The target was a DUF1330 domain-containing protein from Citrobacter sp. C1.

Target sequence: MFKKNLLVVLTACTLIFTSAAPAHSVEVTSHAYVIANYDIKDPTIYQKYKDVAGPLVQKYNGKVTVFNESVKAKEGRPHSLFAIAEFPSIEYAERFYNSPEYTAVKKLRVASTDGWVIITKGN

Starting minibinder sequence: NKNEEVLDALIEVLKALLKELEGEEDGGIYKSLKKLEKKLKDFIEENEDDDDDEKVDEFAQEIASDLKKTAVKYYYKQ

Every structure and every effect on binding described here was computed, not measured.

The first step changed binder Leu17 to Ile in helix 1, where the leucine lay against target Glu101. The edit was predicted to weaken binding greatly, and the starting design remained the running best. The variant could not be placed reliably on the target. Isoleucine branches next to the backbone, which may have suited this helical position less well despite its equal size.

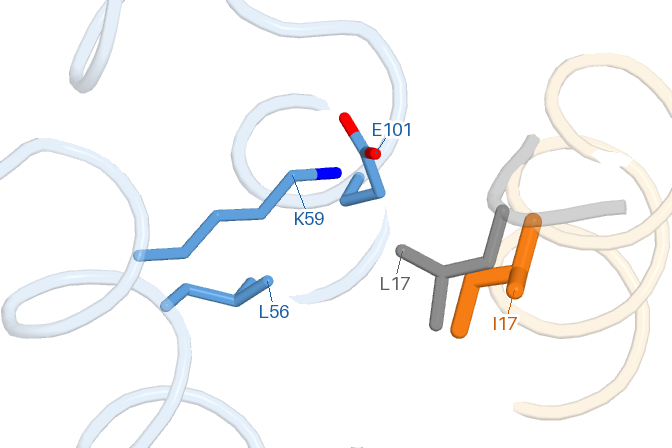
Binder Leu17 to Ile, with the old side chain in gray, the new one in orange, and target Leu56, Lys59 and Glu101 in blue. Throughout, dashed lines are the polar contacts of just the one model drawn; the text counts only contacts that most of the models share.

In helix 3, binder Asp57 to Ser replaced a residue that formed a salt bridge with target Lys48. Predicted binding was sharply reduced, and the edit was dropped. No dependable complex emerged, but serine is short and plausibly could not maintain a polar contact with the lysine's amino group.

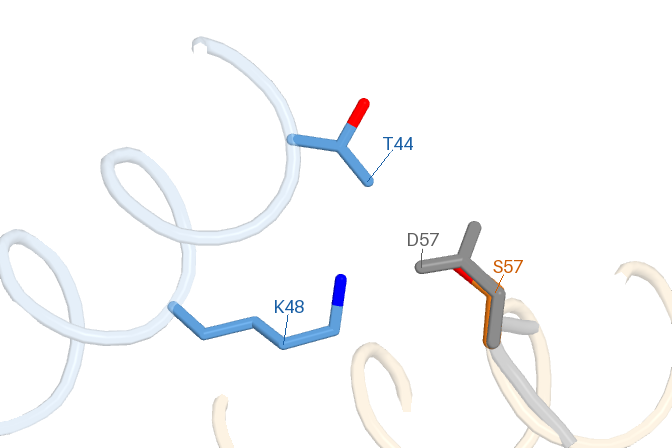
Binder Asp57 to Ser, overlaid on the earlier design's pose, with target Thr44 and Lys48.

Binder Tyr76 to Leu altered a loop residue near the C terminus that had no consistent contact with the target. The edit was predicted to be neutral and was not kept. The leucine grazed target Gln58, while elsewhere binder Glu12 lost its salt bridge with target Lys107. Position 76 seemed to contribute little in this design.

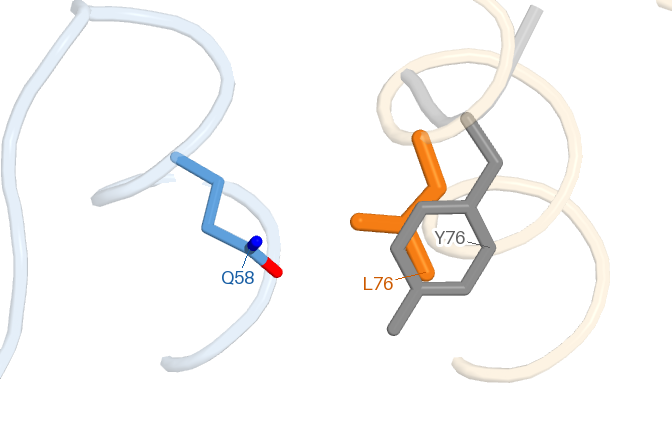
Binder Tyr76 to Leu, beside target Gln58.

The next step returned to the salt bridge with target Lys48, changing binder Asp57 to Asn. Predicted binding was essentially unchanged, and the running best kept its aspartate. The asparagine formed a hydrogen bond with the same lysine. Set beside the serine result, this suggested that a polar group with enough reach mattered more here than the negative charge itself.

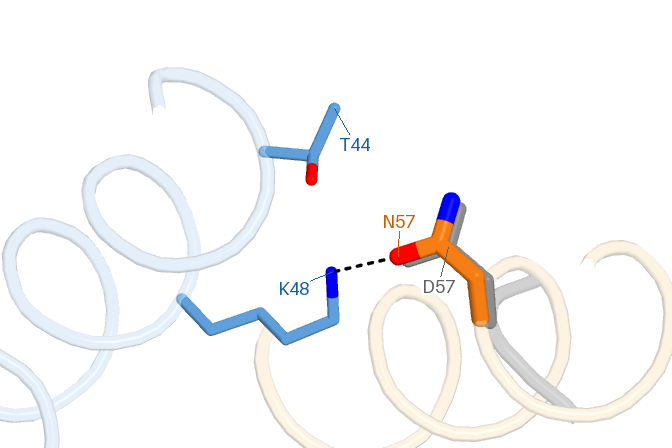
Binder Asp57 to Asn, with target Thr44 and Lys48.

Binder Glu20 to His changed a helix 1 residue with mixed surroundings: it formed a salt bridge with target Lys59 but also sat near the like charge of target Glu101. The edit was predicted to be strongly deleterious and was discarded. The binder's placement became uncertain. A mostly uncharged histidine would ease the repulsion, but losing the attraction to the lysine probably cost more.

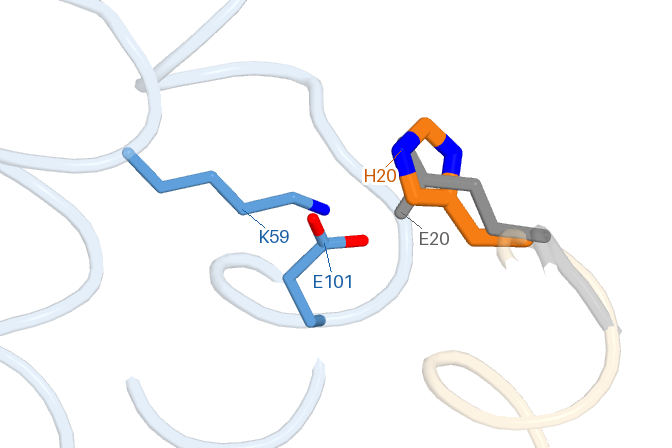
Binder Glu20 to His, superimposed on the earlier design's pose, with target Lys59 and Glu101.

Binder Ala60 to Lys lengthened a helix 3 side chain whose methyl group rested against target Lys48. This was predicted to weaken binding severely, so the running best stood. The variant had no well-defined bound position. A long, positive side chain could have both crowded and repelled the target lysine.

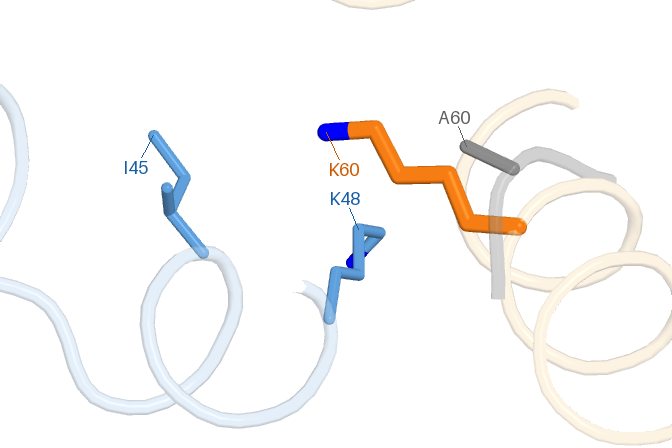
Binder Ala60 to Lys, laid onto the earlier design's pose, with target Ile45 and Lys48.

Early in helix 1, binder Val6 to Phe replaced a residue nestled among target Ile45, Lys48 and Leu108. Predicted binding was greatly reduced, and valine stayed. With no trustworthy complex to inspect, the likeliest explanation was that the ring, although hydrophobic, was too large for the space between those side chains.

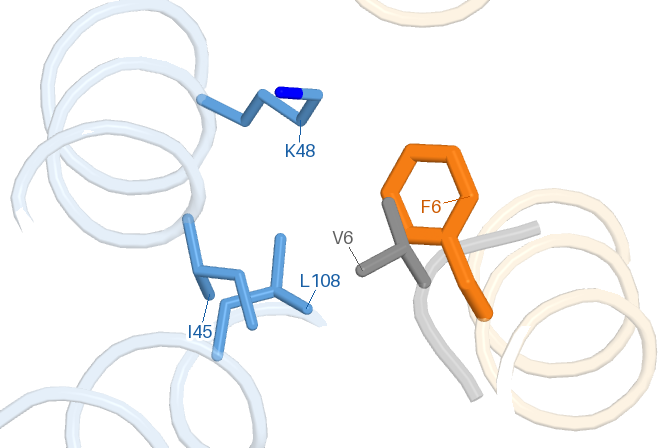
Binder Val6 to Phe, overlaid on the earlier design's pose, among target Ile45, Lys48 and Leu108.

One helical turn along, binder Leu10 to Ser changed a residue that only brushed target Val52 and Leu108. The edit was predicted to be highly deleterious and was rejected. No reliable binding arrangement was found, and the leucine's light contacts hardly explained so large a loss. It may have supported the binder's own core or shielded the hydrophobic part of the interface from water.

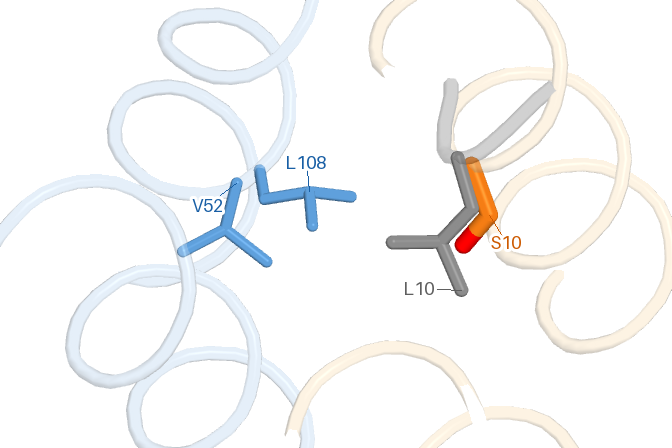
Binder Leu10 to Ser, set in the earlier design's pose, with target Val52 and Leu108.

Binder Val72 to Trp enlarged a helix 3 residue that leaned on target Pro55. Predicted binding was about the same, and the edit was not carried forward. The tryptophan made only glancing contact with target Pro55 and Gln58, and binder Ala9 lost its contact with target Leu108. There appeared to be room for the ring, but no snug site to reward it.

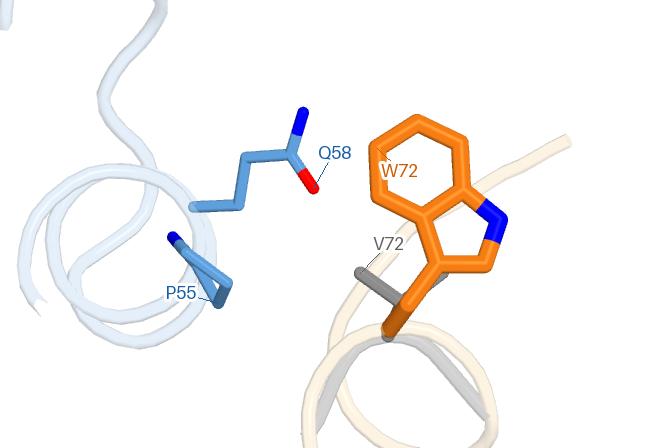
Binder Val72 to Trp, near target Pro55 and Gln58.

Binder Ala60 to Gly removed the methyl group that met target Lys48. The edit was predicted to strengthen binding, and this variant became the running best. The glycine had only faint contact with the lysine, so no new interaction explained the gain. Glycine usually destabilizes a helix, but here it may have given the target lysine more room, a reading consistent with the loss predicted for the larger binder Lys60.

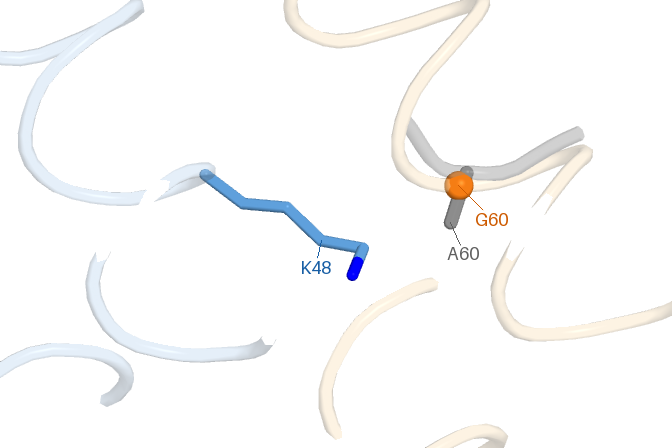
Binder Ala60 to Gly, opposite target Lys48.

With Gly60 in place, binder Tyr75 to Phe took the hydroxyl off a helix 3 ring that lay against target Pro55 and Lys59. Predicted binding was much reduced, and tyrosine was retained. The phenylalanine still met target Lys59 but contacted Gln58 in place of Pro55. The hydroxyl may have helped position the ring, although this modest shift did not fully account for the loss.

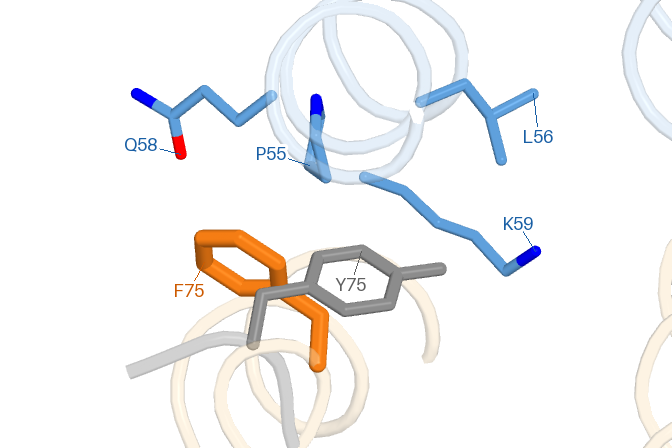
Binder Tyr75 to Phe, with target Pro55, Leu56, Gln58 and Lys59.

Binder Ala16 to Gln altered a helix 1 residue that sat against target Pro100 and Glu101. The edit was predicted to weaken binding and was set aside. The glutamine touched the same target residues, while binder Glu12 exchanged its salt bridge with target Lys107 for contact with target Ala104. That bridge had also vanished in the neutral edit at position 76, so the strain of fitting a longer side chain may have mattered as well.

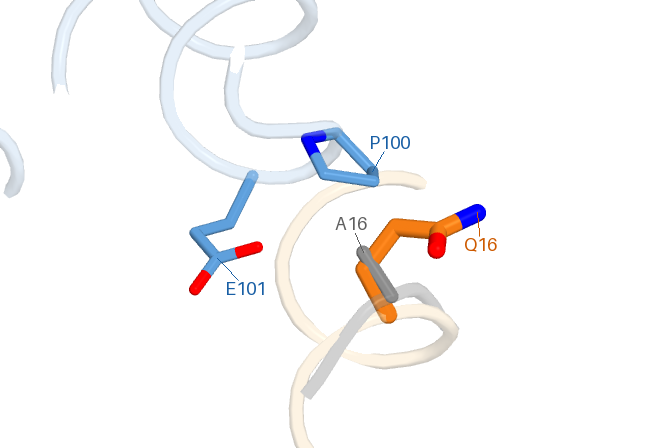
Binder Ala16 to Gln, against target Pro100 and Glu101.

Binder Glu20 to Arg reversed the charge of the residue paired with target Lys59 and close to target Glu101. This was predicted to be strongly deleterious, leaving the running best as it was. The modelled complex was too uncertain to assign contacts. Arginine might in principle have paired with the target glutamate, but this result and the histidine one both pointed to the value of an acid facing the lysine.

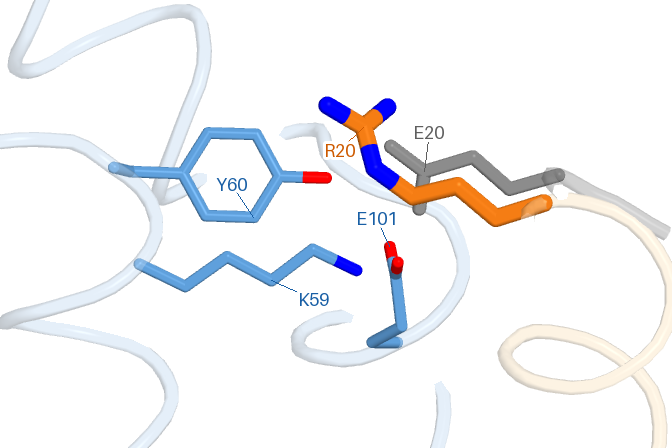
Binder Glu20 to Arg, with target Lys59, Tyr60 and Glu101.

Also in helix 1, binder Glu12 to Thr replaced the salt-bridge partner of target Lys107. Predicted binding was steeply reduced, and the edit was dropped. The variant found no convincing position on the target. Since the bridge had once been lost without a predicted penalty, threonine's poorer fit to a helix may have compounded the removal of the charge.

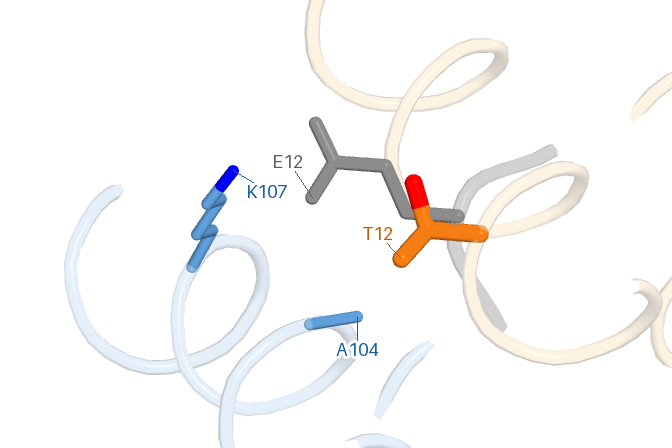
Binder Glu12 to Thr, beside target Ala104 and Lys107.

Binder Ala64 to Lys changed a small helix 3 residue lying against target Lys48. The edit was predicted to weaken binding greatly, so alanine remained. The bound arrangement was unresolved. As at binder position 60, extra bulk and a positive charge next to the target lysine were plausible causes, and this edit could not separate them.

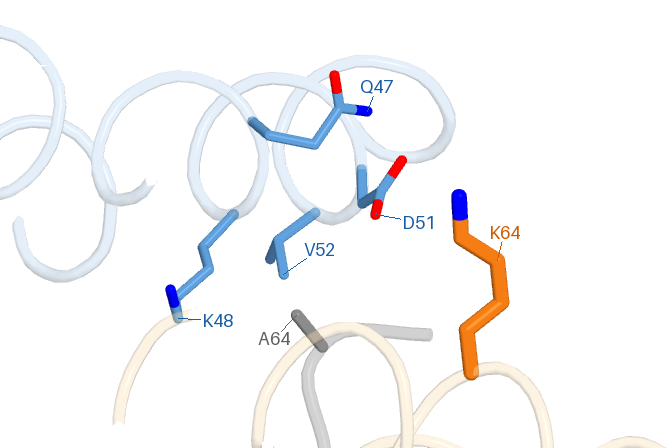
Binder Ala64 to Lys, superimposed on the earlier design's pose, with target Gln47, Lys48, Asp51 and Val52.

Binder Ala9 to Leu added hydrophobic bulk where helix 1 touched target Leu108. Predicted binding was heavily reduced, and the edit was not kept. No dependable contacts could be read from the variant. The helices probably approached too closely here to admit a leucine, however well its chemistry matched the surface.

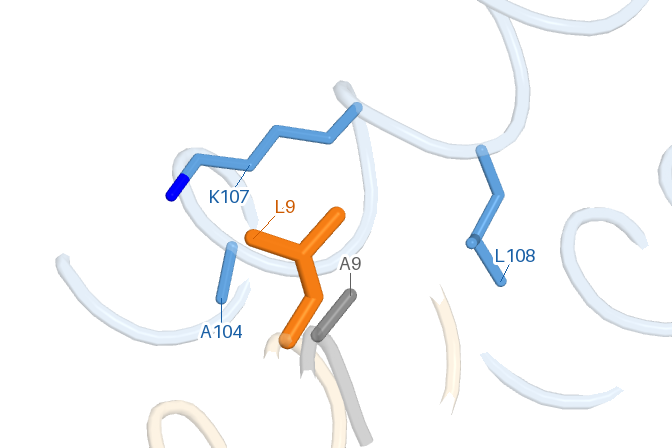
Binder Ala9 to Leu, laid onto the earlier design's pose, with target Ala104, Lys107 and Leu108.

The following step changed binder Val13 to Trp, at a helix 1 position in contact with target Val52, Ala104 and Val105. It was predicted to be severely deleterious, and the running best held. The binder no longer had a reliable placement. Valine had fitted where two target helices met, and a bulky indole would likely have pushed the partners apart.

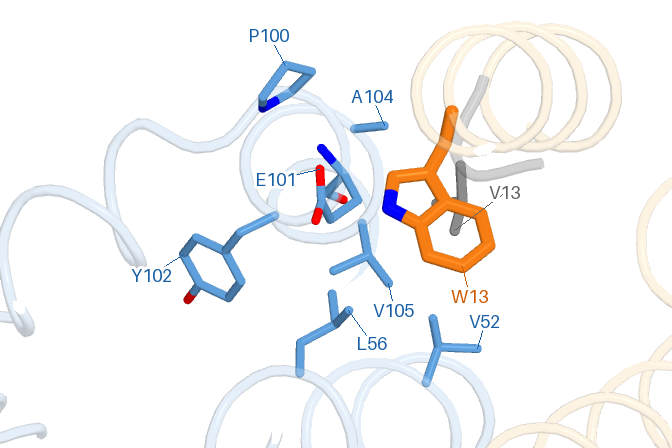
Binder Val13 to Trp, overlaid on the earlier design's pose, with target residues including Val52, Leu56, Ala104 and Val105.

In helix 3, binder Ala71 to Glu replaced a methyl group that rested on target Pro55. Predicted binding was greatly reduced, and the edit was discarded. The complex could not be modelled with confidence. A carboxylate on this nonpolar patch would probably have had to shed water without gaining a well-placed partner.

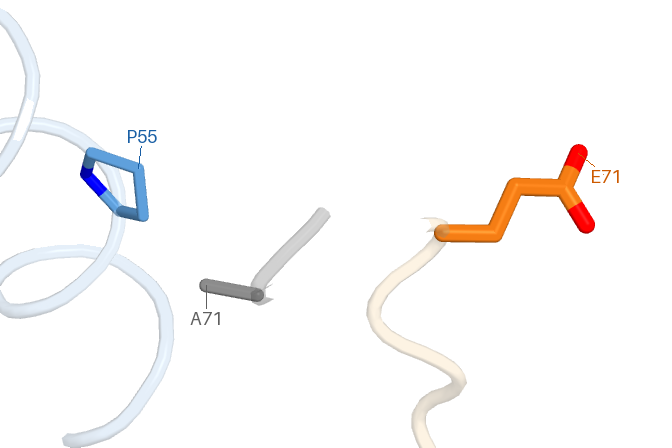
Binder Ala71 to Glu, set in the earlier design's pose, beside target Pro55.

Binder Ala71 to Ile put a branched hydrocarbon at that same contact with target Pro55. The edit was predicted to be beneficial and joined Gly60 in the running best. The isoleucine kept the proline contact and also reached target Leu56. Elsewhere, binder Leu17 gained contact with target Lys59, and binder Val72 and Tyr76 with target Pro55, while binder Val13 lost touch with target Val52. The larger nonpolar side chain seemed to fill space that alanine had left open and to reseat the binder slightly.

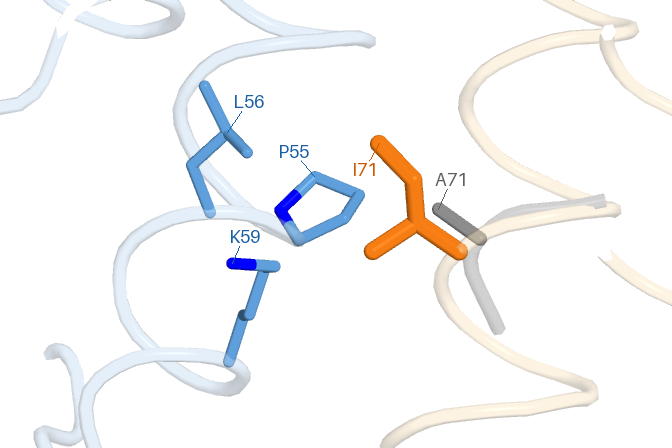
Binder Ala71 to Ile, with target Pro55, Leu56 and Lys59.

The best design overall combined Ala60 to Gly with Ala71 to Ile. Its predicted binding was greatly improved over the start, and its interface was modelled with confidence.

Final minibinder sequence: NKNEEVLDALIEVLKALLKELEGEEDGGIYKSLKKLEKKLKDFIEENEDDDDDEKVDEFGQEIASDLKKTIVKYYYKQ

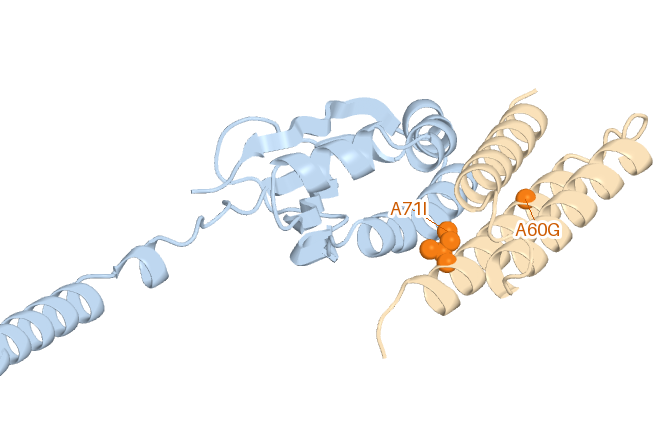
The whole final complex, with the target in pale blue, the binder in pale orange, and the side chains that differ from the start as orange spheres.

The predictions favored a binder whose helices 1 and 3 presented a closely fitted nonpolar face bordered by polar partners. On helix 1, that meant small or medium side chains at Val6, Ala9, Val13 and Ala16, facing target Ile45, Pro100, Ala104, Val105 and Leu108, along with leucines at binder positions 10 and 17. Added bulk was rewarded only at binder position 71, where isoleucine covered target Pro55 and Leu56. Nearby, tyrosine was preferred to phenylalanine at binder position 75, while positions 72 and 76 each tolerated an edit without gain.

Around target Lys48, the predictions favored very small residues at binder positions 60 and 64, and aspartate or asparagine at 57. They also favored glutamates at binder positions 12 and 20, facing target Lys107 and Lys59. Binder Gln61 and Lys68 made polar contacts with target Asp51, and binder Leu67 met target Val52, but their importance went untested. The changes to avoid, by these predictions, were positive charges beside the target's lysines, an acid at binder position 71, serine at 10 or 57, and larger side chains along the tight face of helix 1.